The target is the addiction module toxin RelE from the Microgenomates group.

Target sequence: MYKLIFYRTSRGEEPVSKYLKTLDIKVRVKFYKLLTLLENLGPSLKRPYADLLKNKIYELRIKHGSNQYRTLYFFFERDYIVITHGFTKKTSRVLEAEIKRAEVYREDFQKQIIKGEKYGSKKI

Starting nanobody, numbered sequentially along the chain: QVQLQESGGGLVQAGGSLRLSCAASGNTSGFDVVGWYRQAPGKEREFVAAIRRSGTTYYADSVKGRFTISRDNAKNTVYLQMNSLKPEDTAVYYCASLITGYWGQGTQVTVSS

Predicted starting complex, target first:
Amino acid sequence: MYKLIFYRTSRGEEPVSKYLKTLDIKVRVKFYKLLTLLENLGPSLKRPYADLLKNKIYELRIKHGSNQYRTLYFFFERDYIVITHGFTKKTSRVLEAEIKRAEVYREDFQKQIIKGEKYGSKKI
Amino acid sequence: QVQLQESGGGLVQAGGSLRLSCAASGNTSGFDVVGWYRQAPGKEREFVAAIRRSGTTYYADSVKGRFTISRDNAKNTVYLQMNSLKPEDTAVYYCASLITGYWGQGTQVTVSS
């Protein structure tokens, strides 16, 4: 089993939680179901639900209506999955900037852990 | 819940050595990233060293070359070997399970000049 962590900024805000609250309830429910699958399957979760992007940054994928919704994540230690943030994909060009953003969040997360920041597993 | 117990603190002369232990009991599933921190009276807690389950280690600049962190996964224990101790190393030393945020009660280290 894997343990989910939602990344927090220095101000204590969780970018993925803020994103999920902006979504229609039907999309949000789909994301929480998909997060449960990710927790159970970890790296075994594949297309069409998840994919490796670049530099060990992964995506969870949902289509609903005309929109494509994404959350980005990475693996940490033996059995942690860290969800960095989410976005609604309009074009493929926006994705590169979001991968870079996830990499910045990953670096910050690793520094926070060494600094002694408290995290707990997110219950889905 | 994981419970952390530090031991090995005490009084030692400058230039001496001590070995601290951090033993985990209870639910040890969160004992993957473990750190040592210290706090002198009137000062903020500062990072000393950390170790991942993989064996990867991290050190504060002030202790590099003098302190060594290690772990024995069979005993659920992390060690801090402290050599060439200085009076400025005097503090209460805490171990912590960094991802889960559980902290020990601390062990006093006092280095006399």
């Amino acid at each position: 089993m894997y343990k989910l962590i939602f990344y927090r900024t220095s101000r204590g805000e969780e970018p993925v939680s803020k994103y999920l609250k902006t979504l229609d309830i039907k999309v949000r429910v789909k994301f929480y179901k998909l997060l449960t699958l990710l927790e159970n399957l970890g790296p075994s979760l594949k297309r069409p639900y998840a994919d490796l992007l670049k530099n060990k940054i992964y995506e969870l994928r949902i289509k609903h209506g005309s929109n494509q919704y994404r959350t980005l994540y990475f693996f940490f230690e033996r059995d942690y999955i860290v969800i960095t943030h989410g976005f609604t994909k309009k074009t493929s060009r926006v994705l590169e900037a979001e991968i870079k953003r996830a990499e910045v969040y990953r670096e910050d997360f690793q520094k926070q852990i060494i600094k002694g920041e408290k995290y707990g597993s997110k219950k889905i | 819940q994981v419970q952390l117990q530090e031991s090995g603190g005490g009084l030692v002369q400058a230039g001496g050595s001590l070995r601290l232990s951090c033993a985990a009991s209870g639910n040890t599933s969160g004992f993957d990233v473990v750190g040592w921190y210290r706090q002198a009276p009137g000062k903020e807690r500062e990072f000393v060293a950390a170790i991942r389950r993989s064996g990867t280690t991290y050190y504060a600049d002030s202790v590099k070359g003098r302190f060594t962190i290690s772990r024995d996964n069979a005993k659920n224990t992390v060690y801090l070997q402290m050599n060439s101790l200085k009076p400025e190393d005097t503090a209460v030393y805490y171990c912590a399970s960094l991802i889960t945020g559980y902290w020990g009660q601390g062990t006093q280290v006092t280095v006399s000049s």

All structures and binding effects below are model predictions, so experiments might show something different.

The first step combined Arg52→Leu in the nanobody's CDR2 with Thr100→Arg in CDR3. Arg52 lay against the target's Phe76 and formed a salt bridge with its Glu77, while Thr100 only grazed the target's Tyr80, Lys118 and Tyr119. Predicted affinity fell, and the model could not place the binder reliably. Losing the salt bridge was a plausible cause, though either substitution could have contributed.

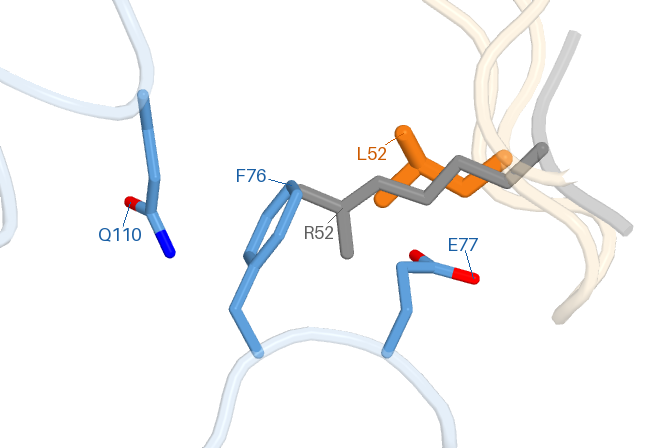
Arg52→Leu near target Phe76, Glu77 and Gln110, with the old side chain gray, the new one orange and target residues blue. Dashes in these pictures mark polar contacts in a single prediction; a bond that most other predictions lack is treated as absent in the text.

Back on the starting design, Arg52→Gly was paired with Gly101→Glu in CDR3, where the glycine had just brushed the target's Lys118. The calculation disfavored the pair, and the binding arrangement was again uncertain. Glycine cannot replace arginine's charge or packing, but the added glutamate clouded the interpretation.

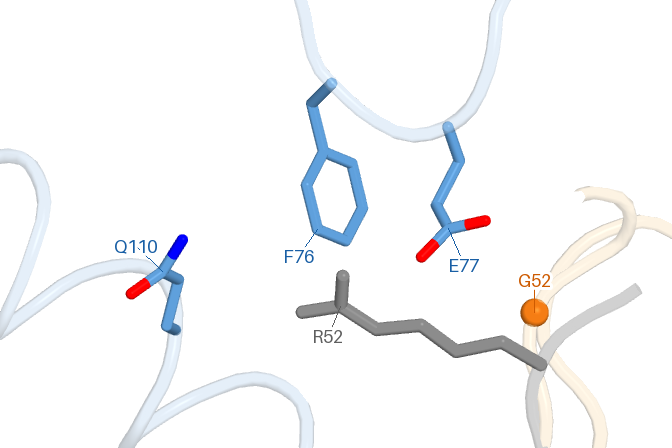
Arg52→Gly beside target Phe76, Glu77 and Gln110.

Next came Ile99→Trp in CDR3. The isoleucine nestled against the target's Phe76, Tyr80 and Ile113, and its backbone hydrogen-bonded to that of target Tyr119. The modelled interaction got weaker, with no dependable placement. An indole ring was probably too bulky for this hydrophobic patch.

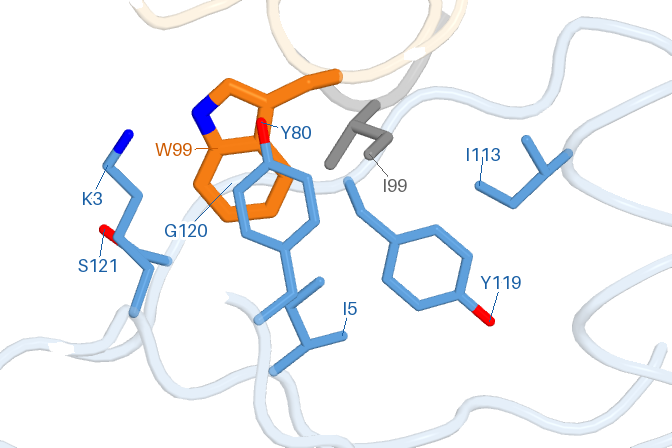
Ile99→Trp among target Ile5, Tyr80, Ile113 and Tyr119.

The same isoleucine was then changed with Ile99→Asn, alongside Gly30→Pro in CDR1, where the glycine had lightly touched the target's Tyr80. The predicted effect was negative, and no convincing complex emerged. A polar amide may have suited the hydrophobic patch poorly, or proline may have constrained CDR1 unfavorably.

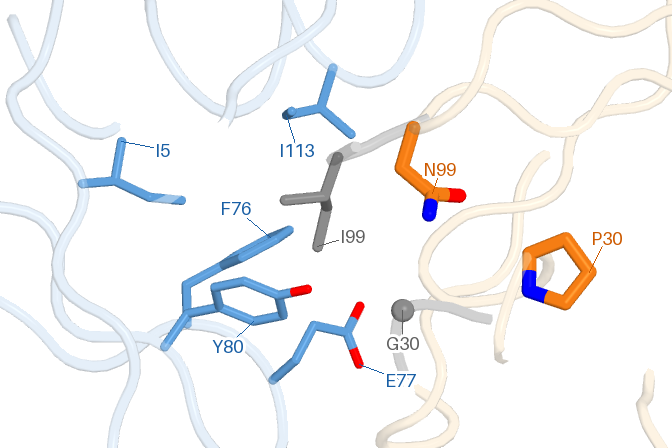
Ile99→Asn and Gly30→Pro, with target Phe76, Tyr80 and Ile113.

Ser29→Asp altered a CDR1 residue that made only glancing contact with the target's Lys3 and Tyr80. Predicted affinity was essentially unchanged, and the starting design stayed. The aspartate did form a salt bridge with Lys3, but such pairs often gain little because both charges must give up contact with water.

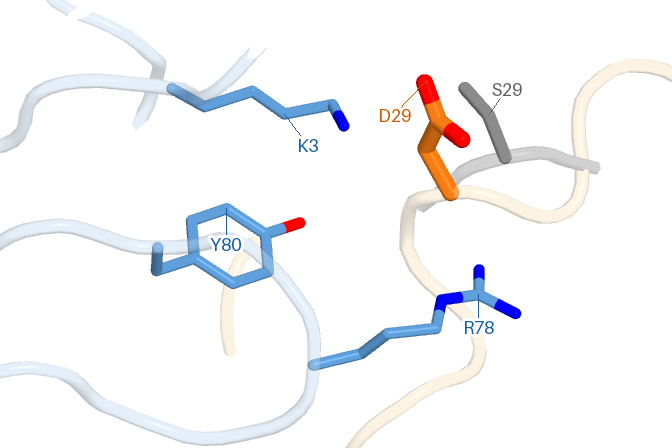
Ser29→Asp near target Lys3, Arg78 and Tyr80.

In CDR2, Arg53→Tyr replaced a residue that rested against the target's Arg78, with the two positive charges close together. The calculation favored it, making this the best design so far. Tyrosine kept the Arg78 contact, and its backbone hydrogen-bonded to target Glu77. The binder's Asp32 gained a hydrogen bond to Arg78's backbone, though it also approached the like-charged Glu77. Binder Arg52 lost touch with target Phe76, as did binder Ile99 with target Ile113. The likely benefit was trading repulsion for an aromatic ring, a good partner for arginine.

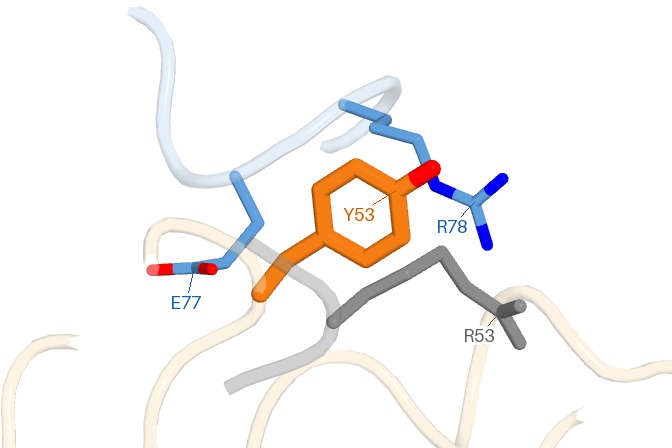
Arg53→Tyr beside target Glu77 and Arg78.

With Tyr53 carried forward, Arg52→Leu was tried alone. The arginine still lay along the target's Glu77 and formed a salt bridge with it. Predicted affinity fell sharply, and the model no longer settled on a binding arrangement. This isolated the importance of Arg52, most likely through its charge pairing, and fitted both earlier losses involving it.

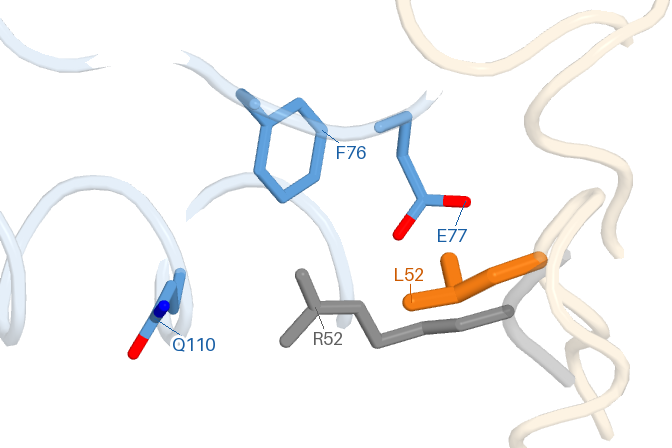
Arg52→Leu with target Phe76, Glu77 and Gln110.

Ser29→Asp was then made in the Tyr53 design, where the serine hydrogen-bonded to the target's Lys3 and, through its backbone, to target Tyr80. The predicted effect was neutral, so serine stayed. Aspartate paired with Lys3, while the binder's Asp32 lost its bond to the backbone of target Arg78. The gains and losses may have cancelled.

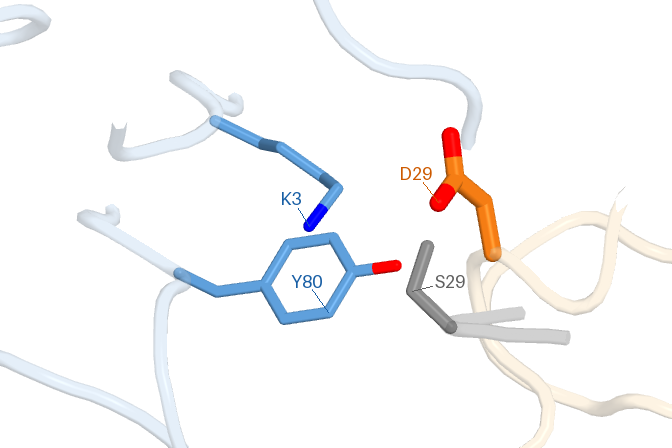
Ser29→Asp near target Lys3 and Tyr80, with the old binder laid onto the new pose.

The following step joined Gly30→Phe with Tyr53→Asp. Gly30 skimmed the target's Tyr80, while Tyr53 leaned on its Arg78 and made a backbone hydrogen bond to its Glu77. The modelled interaction got much weaker, and the binder's position became uncertain. Aspartate might seem a natural match for Arg78, but it removed the ring and put negative charge near Glu77. Crowding by the new phenylalanine was another possible cause.

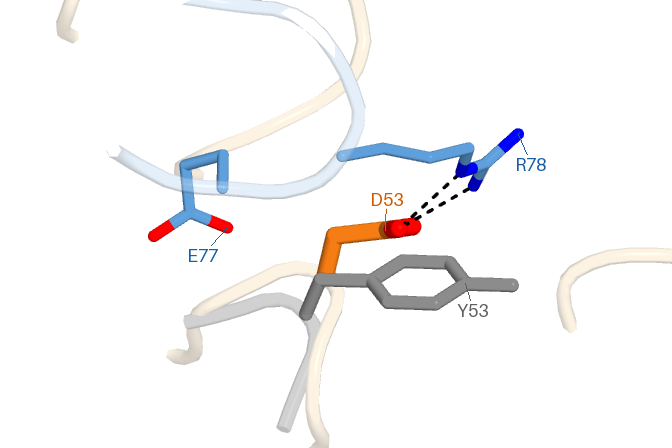
Tyr53→Asp beside target Glu77 and Arg78.

Ile99→Thr was tested by itself, at a point when the isoleucine contacted the target's Phe76 and Tyr80 and bonded backbone to backbone with its Tyr119. The calculation disfavored it. Threonine touched and hydrogen-bonded to Tyr80, and the backbone of binder Thr28 gained a bond to target Arg78, but position 99 lost its Phe76 and Tyr119 contacts. The new polar bonds apparently could not make up for the lost hydrophobic packing.

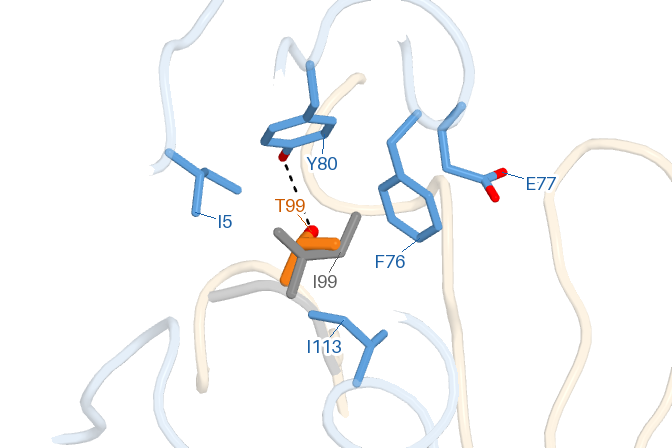
Ile99→Thr among target Phe76, Tyr80 and Ile113.

Ser54→Phe in CDR2 came together with Leu98→Asn in CDR3. Ser54 had marginal contact with the target's Glu77, and Leu98 sat against its Ile113 and Ile114. Predicted affinity rose, and the pair joined Tyr53 in the best design so far. Phe54 met target Arg78, while Asn98 stayed against Ile113 and hydrogen-bonded to the backbones of both isoleucines. The binder's framework Tyr37 bonded to the backbone of target Lys115, and binder Arg52 reached Ile114, although Ile99 lost its backbone bond to target Tyr119. An amide can satisfy exposed backbone groups near a helix end as leucine cannot, which may have helped, but neither substitution was isolated here.

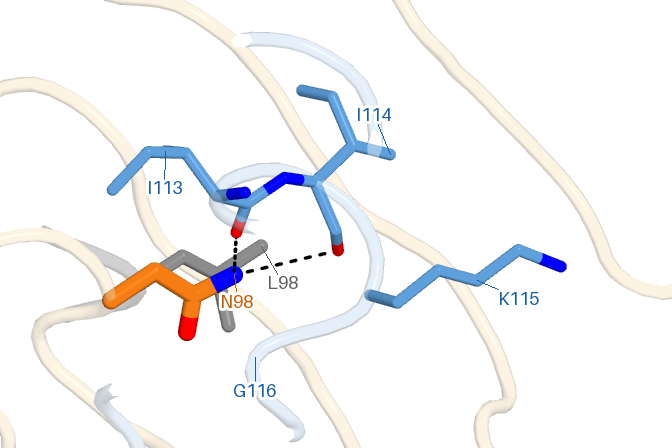
Leu98→Asn with target Ile113, Ile114, Lys115 and Gly116.

On that design, Ser29→Glu was combined with Ile99→Leu. Ser29 touched the target's Lys3 and made a backbone bond to its Tyr80, and Ile99 contacted target Phe76, Tyr80 and Ile113. The modelled interaction held roughly steady, and neither was kept. Glutamate formed a salt bridge with Lys3, and leucine preserved the hydrophobic contacts, suggesting that a similarly sized aliphatic residue was tolerated. Meanwhile, the binder's Tyr37, Arg52 and Asn98 gave up some of their new interactions with target Ile114 and Lys115.

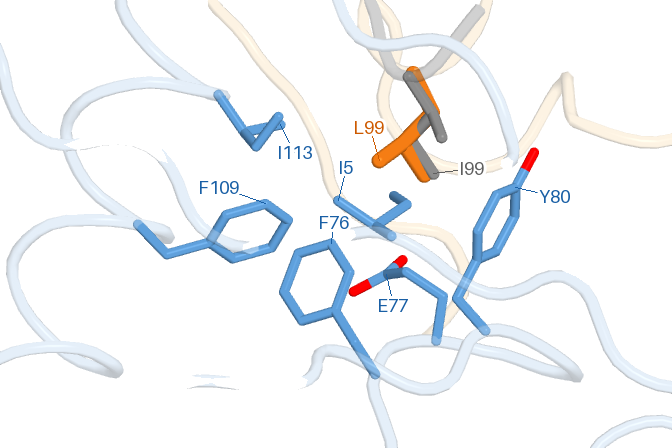
Ile99→Leu among target Phe76, Tyr80, Phe109 and Ile113.

Ser29→Asp was then tried on the same design, with the serine still contacting the target's Lys3 and Tyr80. The calculation showed no real preference, and serine remained. Once more, the salt bridge to Lys3 appeared while binder Asp32 lost its bond to the backbone of target Arg78, possibly an even trade.

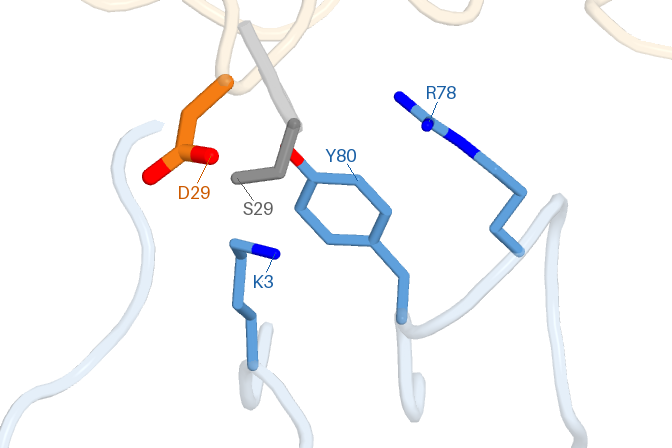
Ser29→Asp alongside target Lys3, Arg78 and Tyr80.

Phe54→Ala removed the CDR2 ring that lay against the target's Arg78. The predicted effect was positive, and this became the best design so far. Alanine made no consistent contact with the target, and binder Ile99 lost touch with target Ile113, so the contacts did not explain the gain. The ring was evidently dispensable, hinting that Asn98 had mattered more in the earlier pair.

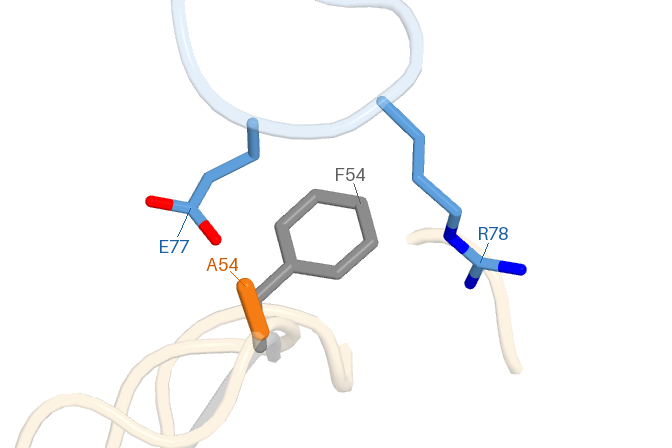
Phe54→Ala near target Glu77 and Arg78.

With Ala54 in place, Ser29→Asp replaced a serine that hydrogen-bonded to the target's Lys3. Predicted affinity hardly moved, and the substitution was dropped. The salt bridge formed without losses elsewhere this time, so it was probably just worth about as much as the serine's interaction.

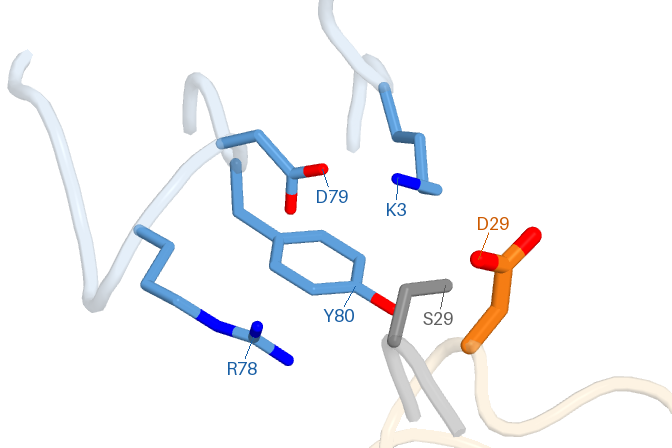
Ser29→Asp with target Lys3, Arg78, Asp79 and Tyr80.

Another step paired Tyr53→Ile with Ile99→Met. Tyr53 contacted the target's Arg78 and made a backbone bond to its Glu77, while Ile99 lay against target Phe76 and Tyr80. The modelled interaction got weaker. Yet Ile53 kept the backbone bond and touched both Glu77 and Arg78, and Met99 added target Ile113 to its neighbors. Binder Tyr37 also gained a bond to the backbone of target Ile114, and binder Asp32 moved away from Glu77. These contacts did not account for the loss, which could have reflected the missing aromatic ring or methionine's greater flexibility.

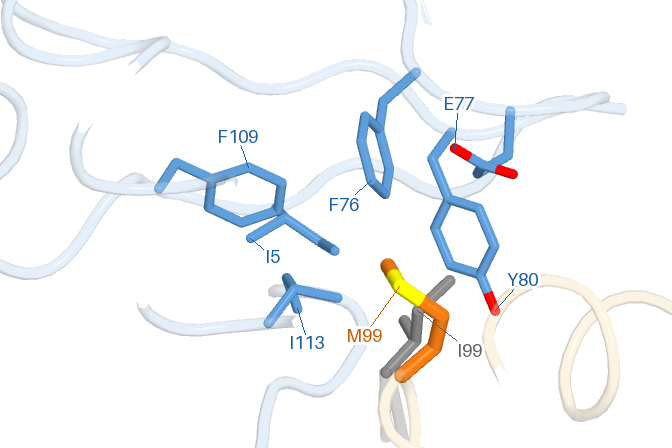
Ile99→Met among target Phe76, Tyr80, Phe109 and Ile113.

In CDR3, Gly101→His and Tyr102→Ala were made together. Gly101 just reached the target's Ser121, and Tyr102 had no lasting contact with the target. The predicted effect was negligible, and neither was adopted. Histidine settled against target Lys118, Ala102 stayed clear of the target, and binder Asn98 picked up target Gly116. This end of the loop seemed peripheral to the interface.

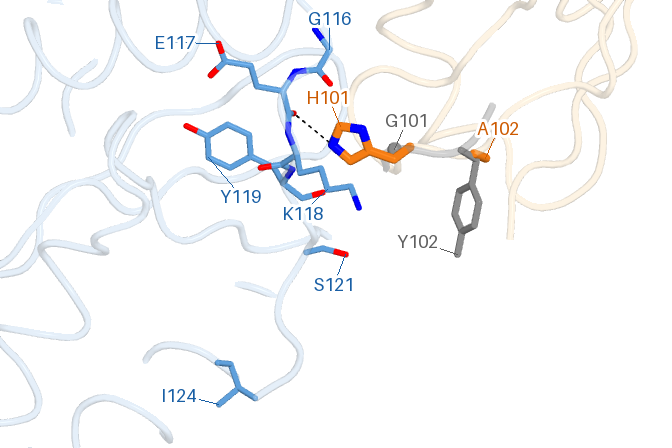
Gly101→His and Tyr102→Ala near target Gly116, Lys118, Tyr119 and Ser121.

Ser29→Trp put a large aromatic residue where the serine had hydrogen-bonded to the target's Lys3. Predicted affinity fell. Tryptophan rested against Lys3, and binder Asn98 gained contact with target Gly116, but the hydrogen bond was gone. Since serine, aspartate and glutamate had performed similarly, this position probably preferred a polar partner for the lysine.

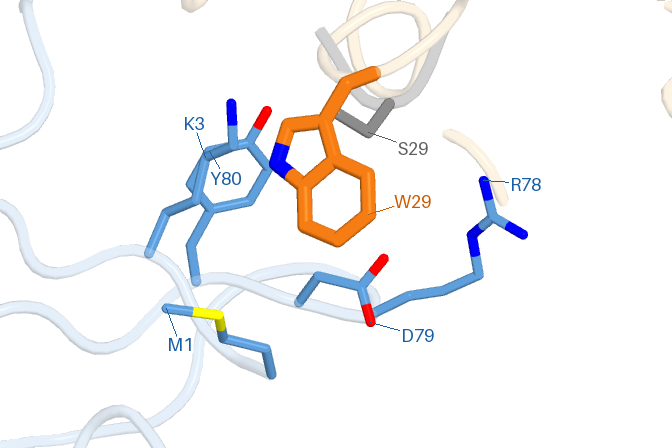
Ser29→Trp near target Met1, Lys3, Asp79 and Tyr80.

The overall best design carried Arg53→Tyr, Ser54→Ala and Leu98→Asn. The calculation strongly favored it over the starting nanobody, although confidence in its predicted interface was only moderate.

Final sequence: QVQLQESGGGLVQAGGSLRLSCAASGNTSGFDVVGWYRQAPGKEREFVAAIRYAGTTYYADSVKGRFTISRDNAKNTVYLQMNSLKPEDTAVYYCASNITGYWGQGTQVTVSS

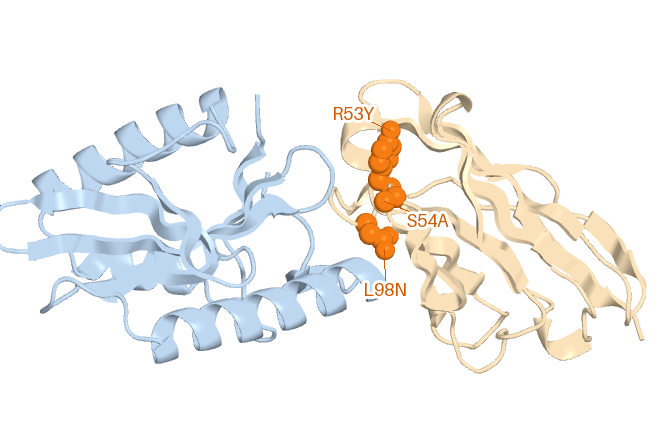
The whole final complex, with the target pale blue, the binder pale orange and side chains that differ from the start shown as orange spheres.

Taken together, the predictions favored a binder that gripped the target's Phe76 to Tyr80 segment and the helix end around its Ile113 to Lys115. In CDR2, they favored arginine at position 52 to pair with target Glu77, neutral aromatic tyrosine at 53 against target Arg78, and small alanine over phenylalanine at 54. In CDR3, the preferred combination had asparagine at 98, bonding to the target's backbone, and a medium-sized aliphatic residue at 99 against target Phe76 and Tyr80, with isoleucine retained and leucine apparently tolerated. The binder's Asp32, Val33, Tyr37, Phe47 and Tyr58 also lined the interface, but their preferences went untested.

The calculation argued against removing the binder's Arg52, restoring arginine at 53, placing tryptophan at 29 or 99, or making 99 polar. Aspartate or isoleucine at 53, methionine at 99 and replacements of Gly30 were disfavored only in pairs, so those warnings were less certain. At binder position 29, serine was enough, as a salt bridge to target Lys3 brought no predicted gain.